Scientist: The target is a Caenorhabditis galectin, or one domain of it: MGAIDFPKVPQTLKVFSKVYPGTRFMFTGKCSSKNFSFALVSSTEIAILLEFEIESDNLIKAKSFSNEKWSNEKLLKNQIPSNGTFFVQLVTCRNFFEVYSGGSLLLTLDFCIPPESITGIRLMGEMEMYRVEMEHL

The starting design is a 76-residue minibinder: SEAELAKAVAIEANNPLVLVMRYFKNMIELKEAGVKEGDMTDEQLGMSYEEYQEAVKKFKELRALDKELMKRKLNQ

Here is the predicted structure of the unmutated complex.
């Protein structure tokens, strides 16, 4: 899939093309005052889960799930304004994901599963999704 | 610097995208309310068609540049 406008939430969008270094995922929408998250998933595993914990500590949390275990979380302070527009990118590099907000690199997360095993984009929580895009750089 | 340009371009592309998406959302809601496309007004859609076309053009131009800059970054 290339782009989906106004996808419903919650949902898992199917990924039909192969994910490899240079594949990026772009999430555009509007925050509410509620938690939301994005994930790149396989059938049983989560390559990256990016959580916006607005209601509690206002942190962005990144982790993965493989071999029936959660990885350690990476944490940083959320700086997207309440009810503001978000533009989040997940960029597949050779050995890790890069996570961007508005063009600024926020964090990296090493691969726990091969990125080519990704089959879905999971959208969760409460936000107004404008657009989800997948493209090869 | 190229890194600072890439950051600015990514931010600037978001503004016209938001305008385009707002226009589309208004159109979808009007269609669900039974309004035919030819009967929709600029006020109902939130901008003129010409303003919409300009936002689409700006978004496409900025996204193309953003893609090129990100590609260059990854190839370093």
């Amino acid at each position: 899939m290339g782009a989906i406008d106004f996808p419903k939430v919650p949902q898992t969008l199917k990924v039909f093309s192969k994910v490899y270094p240079g594949t990026r995922f772009m999430f555009t929408g509007k925050c509410s005052s509620k938690n939301f998250s994005f994930a790149l998933v396989s059938s049983t595993e989560i390559a990256i889960l990016l959580e916006f914990e607005i209601e509690s500590d206002n942190l962005i949390k990144a982790k993965s799930f493989s071999n029936e275990k959660w990885s350690n979380e990476k944490l940083l302070k959320n700086q997207i304004p309440s009810n503001g527009t978000f533009f989040v990118q997940l960029v597949t590099c050779r050995n890790f994901f890069e996570v961007y907000s508005g063009g600024s690199l926020l964090l990296t997360l090493d691969f726990c599963i091969p990125p080519e095993s990704i089959t879905g984009i999971r959208l969760m929580g409460e936000m107004e999704m404008y657009r989800v895009e997948m493209e090869h750089l | 610097s190229e890194a600072e340009l890439a950051k600015a371009v990514a931010i600037e592309a978001n503004n016209p995208l938001v305008l385009v998406m707002r226009y589309f959302k208004n159109m979808i809601e009007l269609k669900e309310a039974g309004v035919k496309e030819g009967d929709m007004t600029d006020e109902q859609l939130g901008m003129s068609y010409e303003e919409y076309q300009e936002a689409v053009k700006k978004f496409k131009e900025l996204r193309a540049l953003d893609k090129e800059l990100m590609k260059r970054k990854l190839n370093q």

Where do they meet?

Colleague: Two binder helices lie across the target's strands. The first covers target Phe6, Thr28, Phe87 and Tyr130; the second reaches target Val91, Tyr100 and Leu137 and forms salt bridges with Arg24, Glu98 and Glu133. The structures and the effects of every edit are computed, not measured.

Scientist: Call the best design so far the parent. How does a candidate with lysine 67 to valine and leucine 74 to tyrosine compare?

Colleague: It probably underperforms. On the second helix, Tyr74 gains hydrogen bonds to target Glu98 and Tyr100, but Val67 gives up lysine's packing against target Glu135 and Leu137, and binder Met70 leaves target Tyr100. The losses may outweigh the gains.

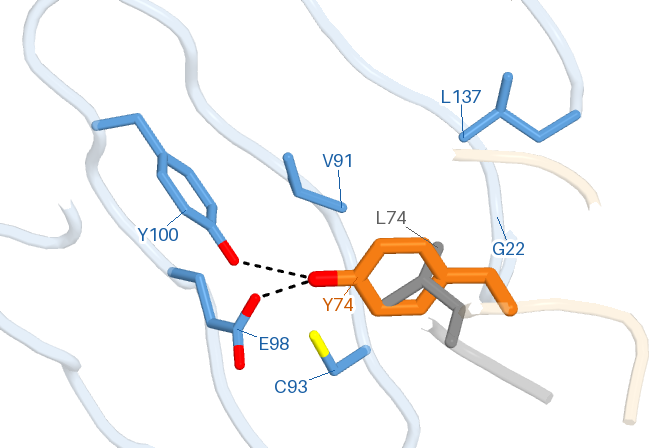
Leucine 74 (gray) to tyrosine (orange), with target residues including Val91, Glu98 and Tyr100 in blue. The close-ups each come from a single predicted structure, whose polar contacts are dashed; the discussion ignores those that don't recur across predictions.

Scientist: Would isoleucine 11 to aspartate with methionine 21 to phenylalanine outcompete the parent?

Colleague: No, plausibly it would lose badly. On the first helix, position 11 has no lasting contact either way. Phe21 trades target Asp5 for Thr28 and Arg131, and the binder shifts, losing Lys73's hydrogen bond to target Tyr100. The rigid ring may fit less well than methionine.

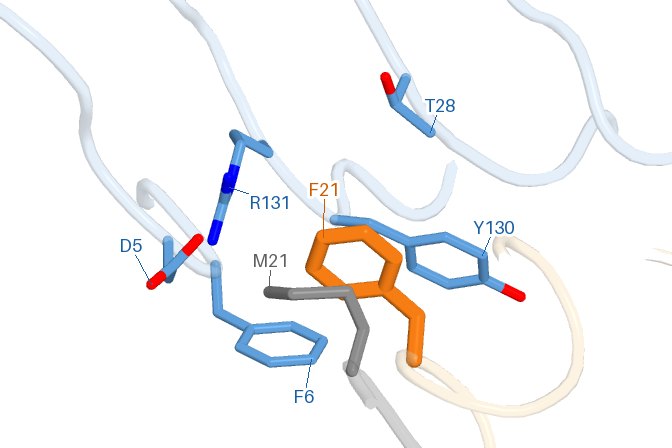
Methionine 21 to phenylalanine, among target Asp5, Phe6, Thr28, Tyr130 and Arg131.

Scientist: True or false: lysine 67 to glutamate with leucine 74 to tyrosine would boost affinity.

Colleague: False; predicted affinity falls sharply. Tyr74 repeats its earlier contacts, while Glu67 puts a negative charge beside target Glu135 and loses Leu137. Only position 67 differs from the first candidate, so repulsion plausibly explains the deeper fall.

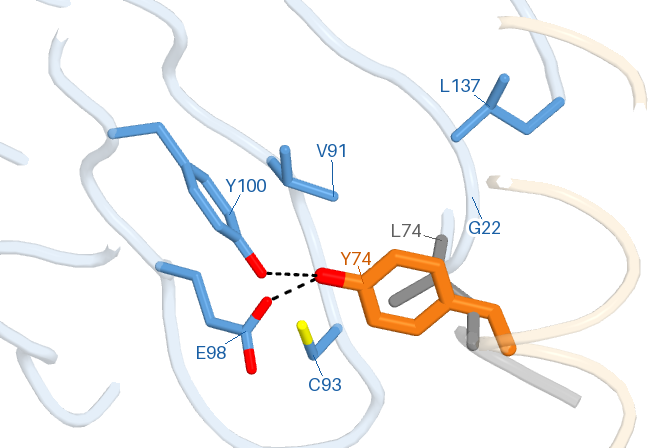
Leucine 74 to tyrosine, near target Val91, Cys93, Glu98 and Tyr100.

Scientist: Do phenylalanine 24 to asparagine and arginine 63 to glutamate undermine what the parent does well?

Colleague: Yes, severely, by prediction. Asn24 only grazes target Phe6, where the ring used to rest. On the second helix, Glu63 loses target Met26 and turns a salt bridge with target Glu133 into likely repulsion.

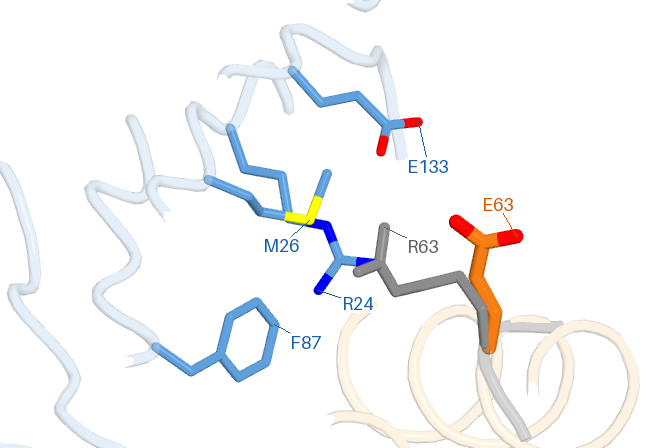
Arginine 63 to glutamate, near target Arg24, Met26 and Glu133.

Scientist: How would lysine 7 to glutamine and methionine 21 to leucine change engagement with the target?

Colleague: Predicted engagement is about unchanged. Gln7 keeps the hydrogen bond to target Ser104, and Leu21 still covers target Phe6 and Tyr130. Binder Phe24 and Ile28 lose target Phe6, perhaps offset by a new hydrogen bond from binder Arg22 to target Tyr130.

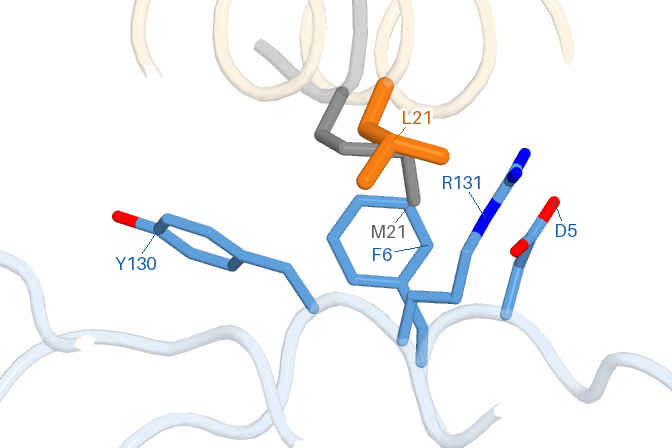
Methionine 21 to leucine, among target Asp5, Phe6, Tyr130 and Arg131.

Scientist: Evaluate aspartate 66 to leucine with leucine 74 to isoleucine.

Colleague: It probably falls far short of the parent. Leu66 touches target Phe87 but forfeits the salt bridge to target Arg24, while Ile74 keeps target Val91 and loses Leu137. Nonpolar contact seems a poor replacement for that charge pair, though either edit could be responsible.

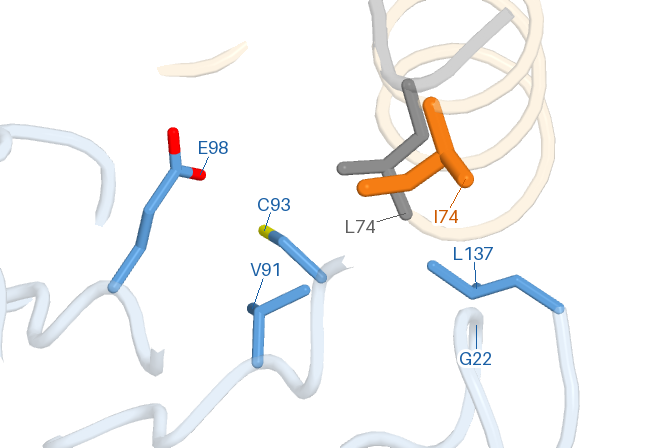
Leucine 74 to isoleucine, near target Val91 and Leu137.

Scientist: Would alanine 10 to serine with aspartate 66 to proline outcompete the parent?

Colleague: No, it would likely lose heavily. The parent's Ala10 skims target Phe87, and its Asp66 pairs with target Arg24. This candidate cannot be placed reliably, so its contacts are unknown, but proline removes the charge and may disrupt the second helix.

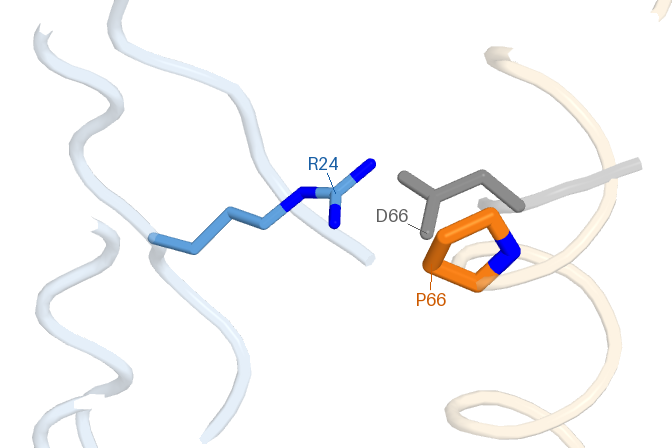
Aspartate 66 to proline, overlaid on the parent's pose beside target Arg24.

Scientist: True or false: lysine 7 to arginine with leucine 74 to lysine would raise affinity.

Colleague: False; modelled affinity goes down. Arg7 loses the hydrogen bond to target Ser104. Lys74 gains a salt bridge to target Glu98 but abandons Val91 and Leu137, a patch that probably prefers a nonpolar partner.

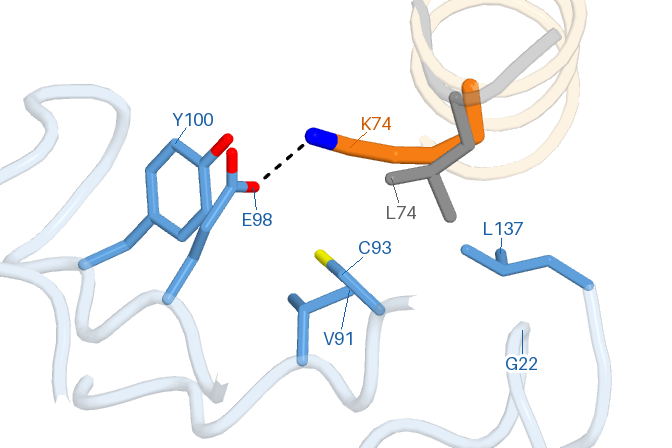
Leucine 74 to lysine, near target Val91, Glu98 and Leu137.

Scientist: Do phenylalanine 24 to lysine and lysine 73 to arginine undermine the parent's strengths?

Colleague: No, they are predicted to build on them greatly, and both enter the new parent. Lys24 still lies against target Phe6 and adds a salt bridge to Asp5, despite the target's positive Arg131 nearby. Arg73 preserves the salt bridge to target Glu98 and hydrogen bond to Tyr100. The added charge pair is a tempting explanation, but neither edit appears alone.

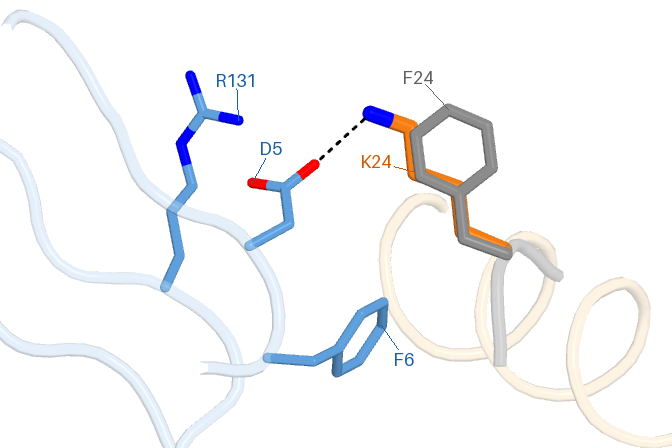
Phenylalanine 24 to lysine, beside target Asp5, Phe6 and Arg131.

Scientist: How would leucine 17 to asparagine and methionine 21 to isoleucine change engagement?

Colleague: They are expected to weaken it greatly. Polar Asn17 scarcely reaches target Thr28 and Arg131, which leucine covers. Ile21 loses target Asp5, and binder Asn14 leaves target Phe87, suggesting looser packing along the first helix.

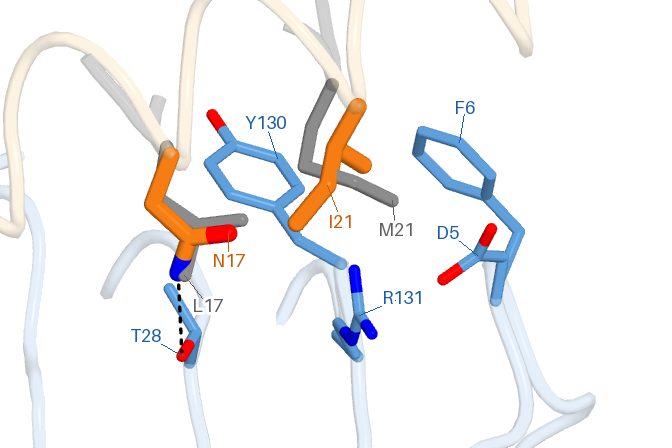
Leucine 17 to asparagine and methionine 21 to isoleucine, near target Phe6, Thr28 and Arg131.

Scientist: Evaluate alanine 10 to leucine with lysine 71 to asparagine.

Colleague: It probably underperforms the parent. Leu10 finds no stable contact where alanine brushes target Phe87 and Gly103. Shorter Asn71 largely loses target Leu137, which may be the cost, although binder Leu74 picks up that contact.

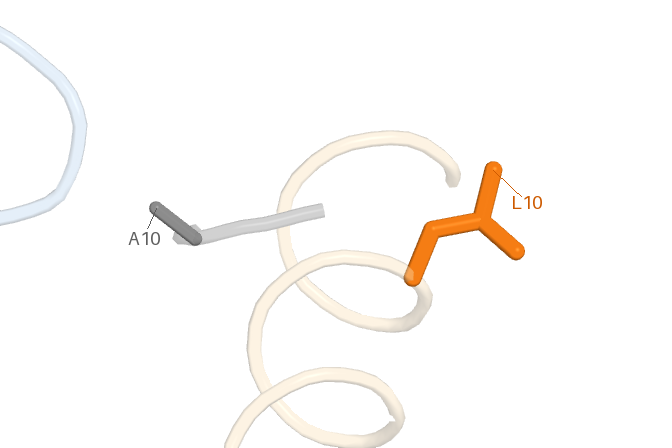
Alanine 10 to leucine, with the parent overlaid on the new pose and no target residue close enough to draw.

Scientist: Would methionine 21 to phenylalanine with lysine 24 to glycine outcompete the parent?

Colleague: No, plausibly it would lose by a wide margin. Both positions let go of target Asp5, and Gly24 hardly reaches target Phe6. Binder Lys7 and Asn14 lose contacts too. Glycine may also destabilize the helix.

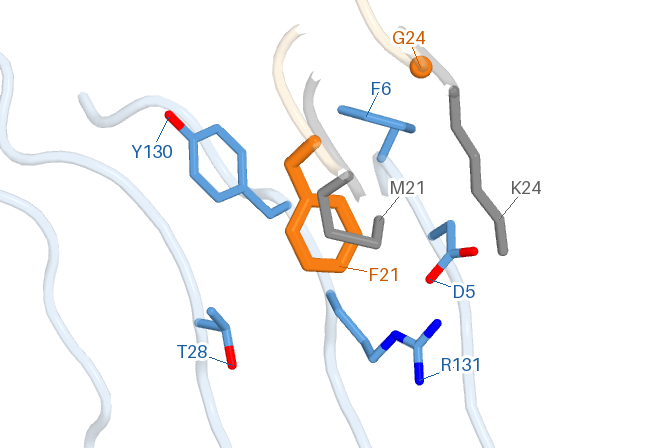
Methionine 21 to phenylalanine and lysine 24 to glycine, near target Asp5, Phe6 and Tyr130.

Scientist: True or false: isoleucine 11 to glutamate with lysine 24 to arginine would boost affinity.

Colleague: False; predicted affinity stays about level. The binder's new arginine keeps lysine's contacts with target Asp5 and Phe6, suggesting either long, positive side chain serves. Position 11 goes from brushing target Gly103 to resting on Gly102, without evident benefit.

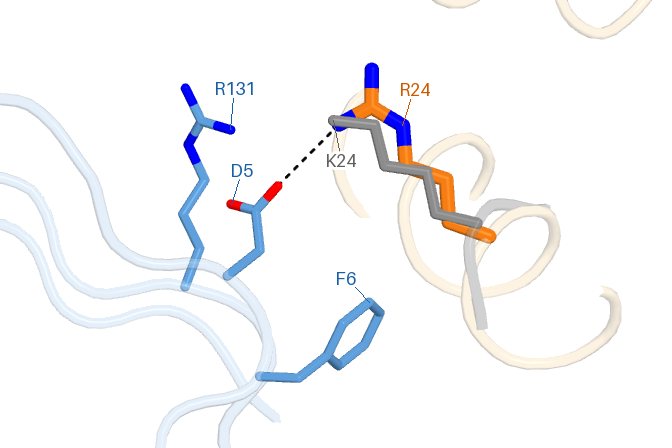
Lysine 24 to arginine, beside target Asp5, Phe6 and Arg131.

Scientist: Do alanine 10 to leucine and arginine 63 to glutamate undermine the parent?

Colleague: Yes, the prediction is far worse. Leu10 now settles against target Phe87 and Gly103, but Glu63 loses its salt bridge and faces the target's acidic Glu133 and Glu135. Both candidates carrying Glu63 fare very poorly, consistent with repulsion.

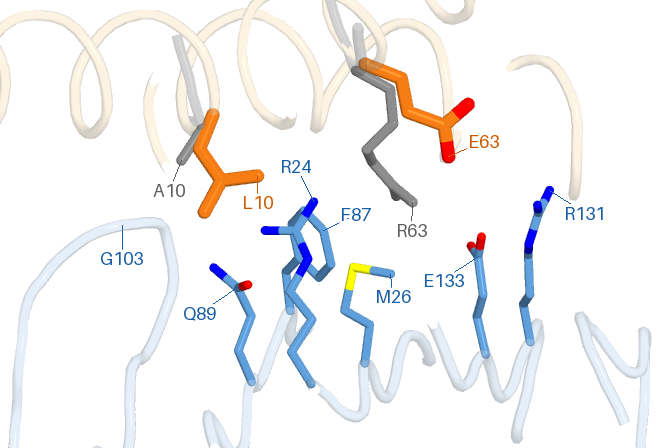
Alanine 10 to leucine and arginine 63 to glutamate, near target Met26, Phe87, Gly103 and Glu133.

Scientist: How would proline 16 to tyrosine and arginine 22 to glutamate change engagement?

Colleague: They strengthen predicted engagement, and this candidate becomes the parent. Binder Arg22 sits near the target's positive Lys30; Glu22 removes that like-charge pairing and both hydrogen-bonds to and rests against target Tyr130. Binder Asn14 gains a hydrogen bond to target Thr28. Position 16 has no lasting contact either way, but replacing proline may steady the first helix, so either edit could contribute.

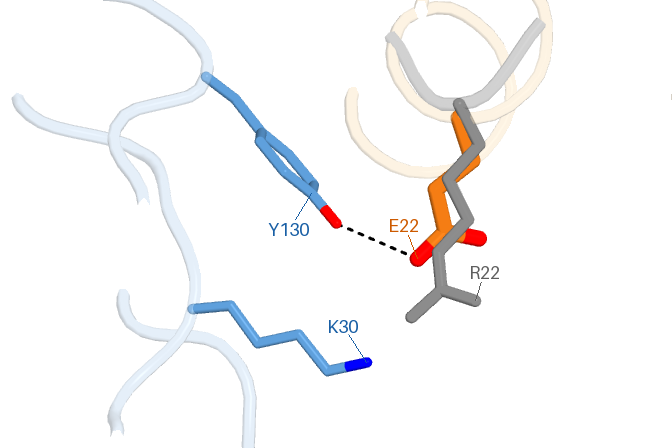
Arginine 22 to glutamate, beside target Lys30 and Tyr130.

Scientist: Evaluate asparagine 14 to tryptophan with methionine 70 to arginine.

Colleague: It probably matches the parent. Trp14 spreads over target Thr85, Phe86, Phe87 and Gly102 but loses the hydrogen bond to Thr28. Arg70 keeps methionine's packing and adds a hydrogen bond to target Tyr100, yet approaches the target's positive Arg24. Gains and costs may cancel.

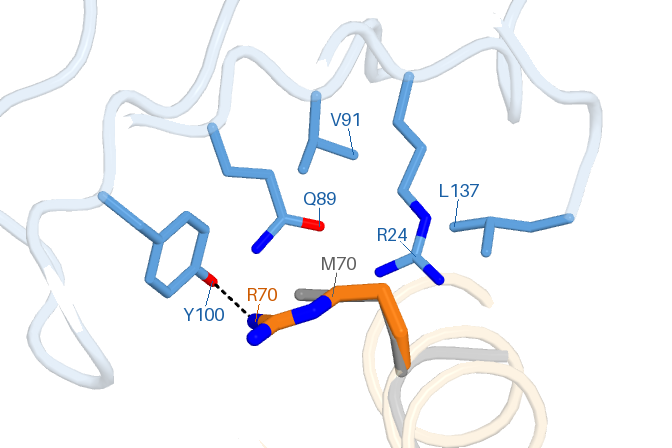
Methionine 70 to arginine, near target Arg24, Tyr100 and Leu137.

Scientist: Would aspartate 66 to glutamate with lysine 71 to tyrosine outcompete the parent?

Colleague: Plausibly not; they look evenly matched. Glu66 retains the salt bridge to target Arg24, and Tyr71 lies against target Leu137 as lysine does, so both roles seem preserved.

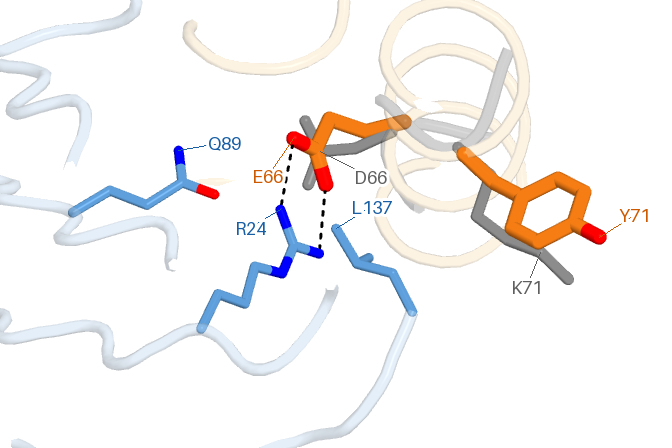
Aspartate 66 to glutamate and lysine 71 to tyrosine, near target Arg24, Gln89 and Leu137.

Scientist: Which design comes out best overall?

Colleague: The one carrying proline 16 to tyrosine, arginine 22 to glutamate, phenylalanine 24 to lysine and lysine 73 to arginine. It is predicted to be far better than the start, with a confidently modelled interface: SEAELAKAVAIEANNYLVLVMEYKKNMIELKEAGVKEGDMTDEQLGMSYEEYQEAVKKFKELRALDKELMKRRLNQ

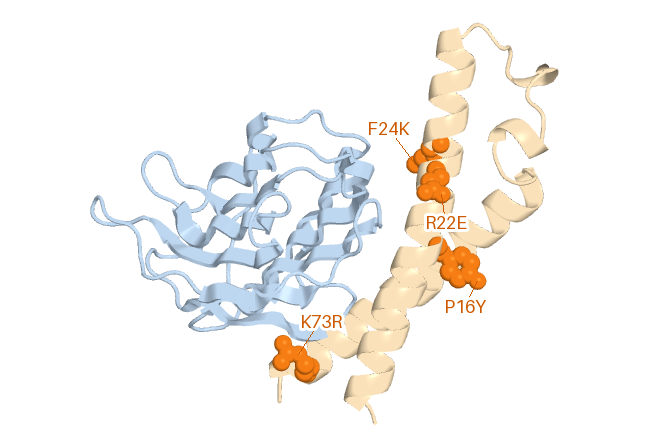
The final complex, with the target pale blue, the binder pale orange and the changed side chains as orange spheres.

Scientist: What does this target want from a binder?

Colleague: The edits come in pairs, so single-position preferences are inferences. On the binder's first helix, the predictions favor lysine or arginine at 24 for target Asp5 and Phe6, glutamate at 22 for target Tyr130, leucine at 17 over target Thr28, and methionine or perhaps leucine at 21.

On the second, they favor arginine at 63 for target Glu133, either acid at 66 for target Arg24, and a positive residue at 73 for target Glu98. Long side chains at 67, 70 and 71 cover target Leu137, and leucine at 74 suits target Val91.

They disfavor candidates with glutamate at 63 or 67, phenylalanine at 21, small or short polar side chains at 17, 24 or 71, or proline in place of the acid at 66.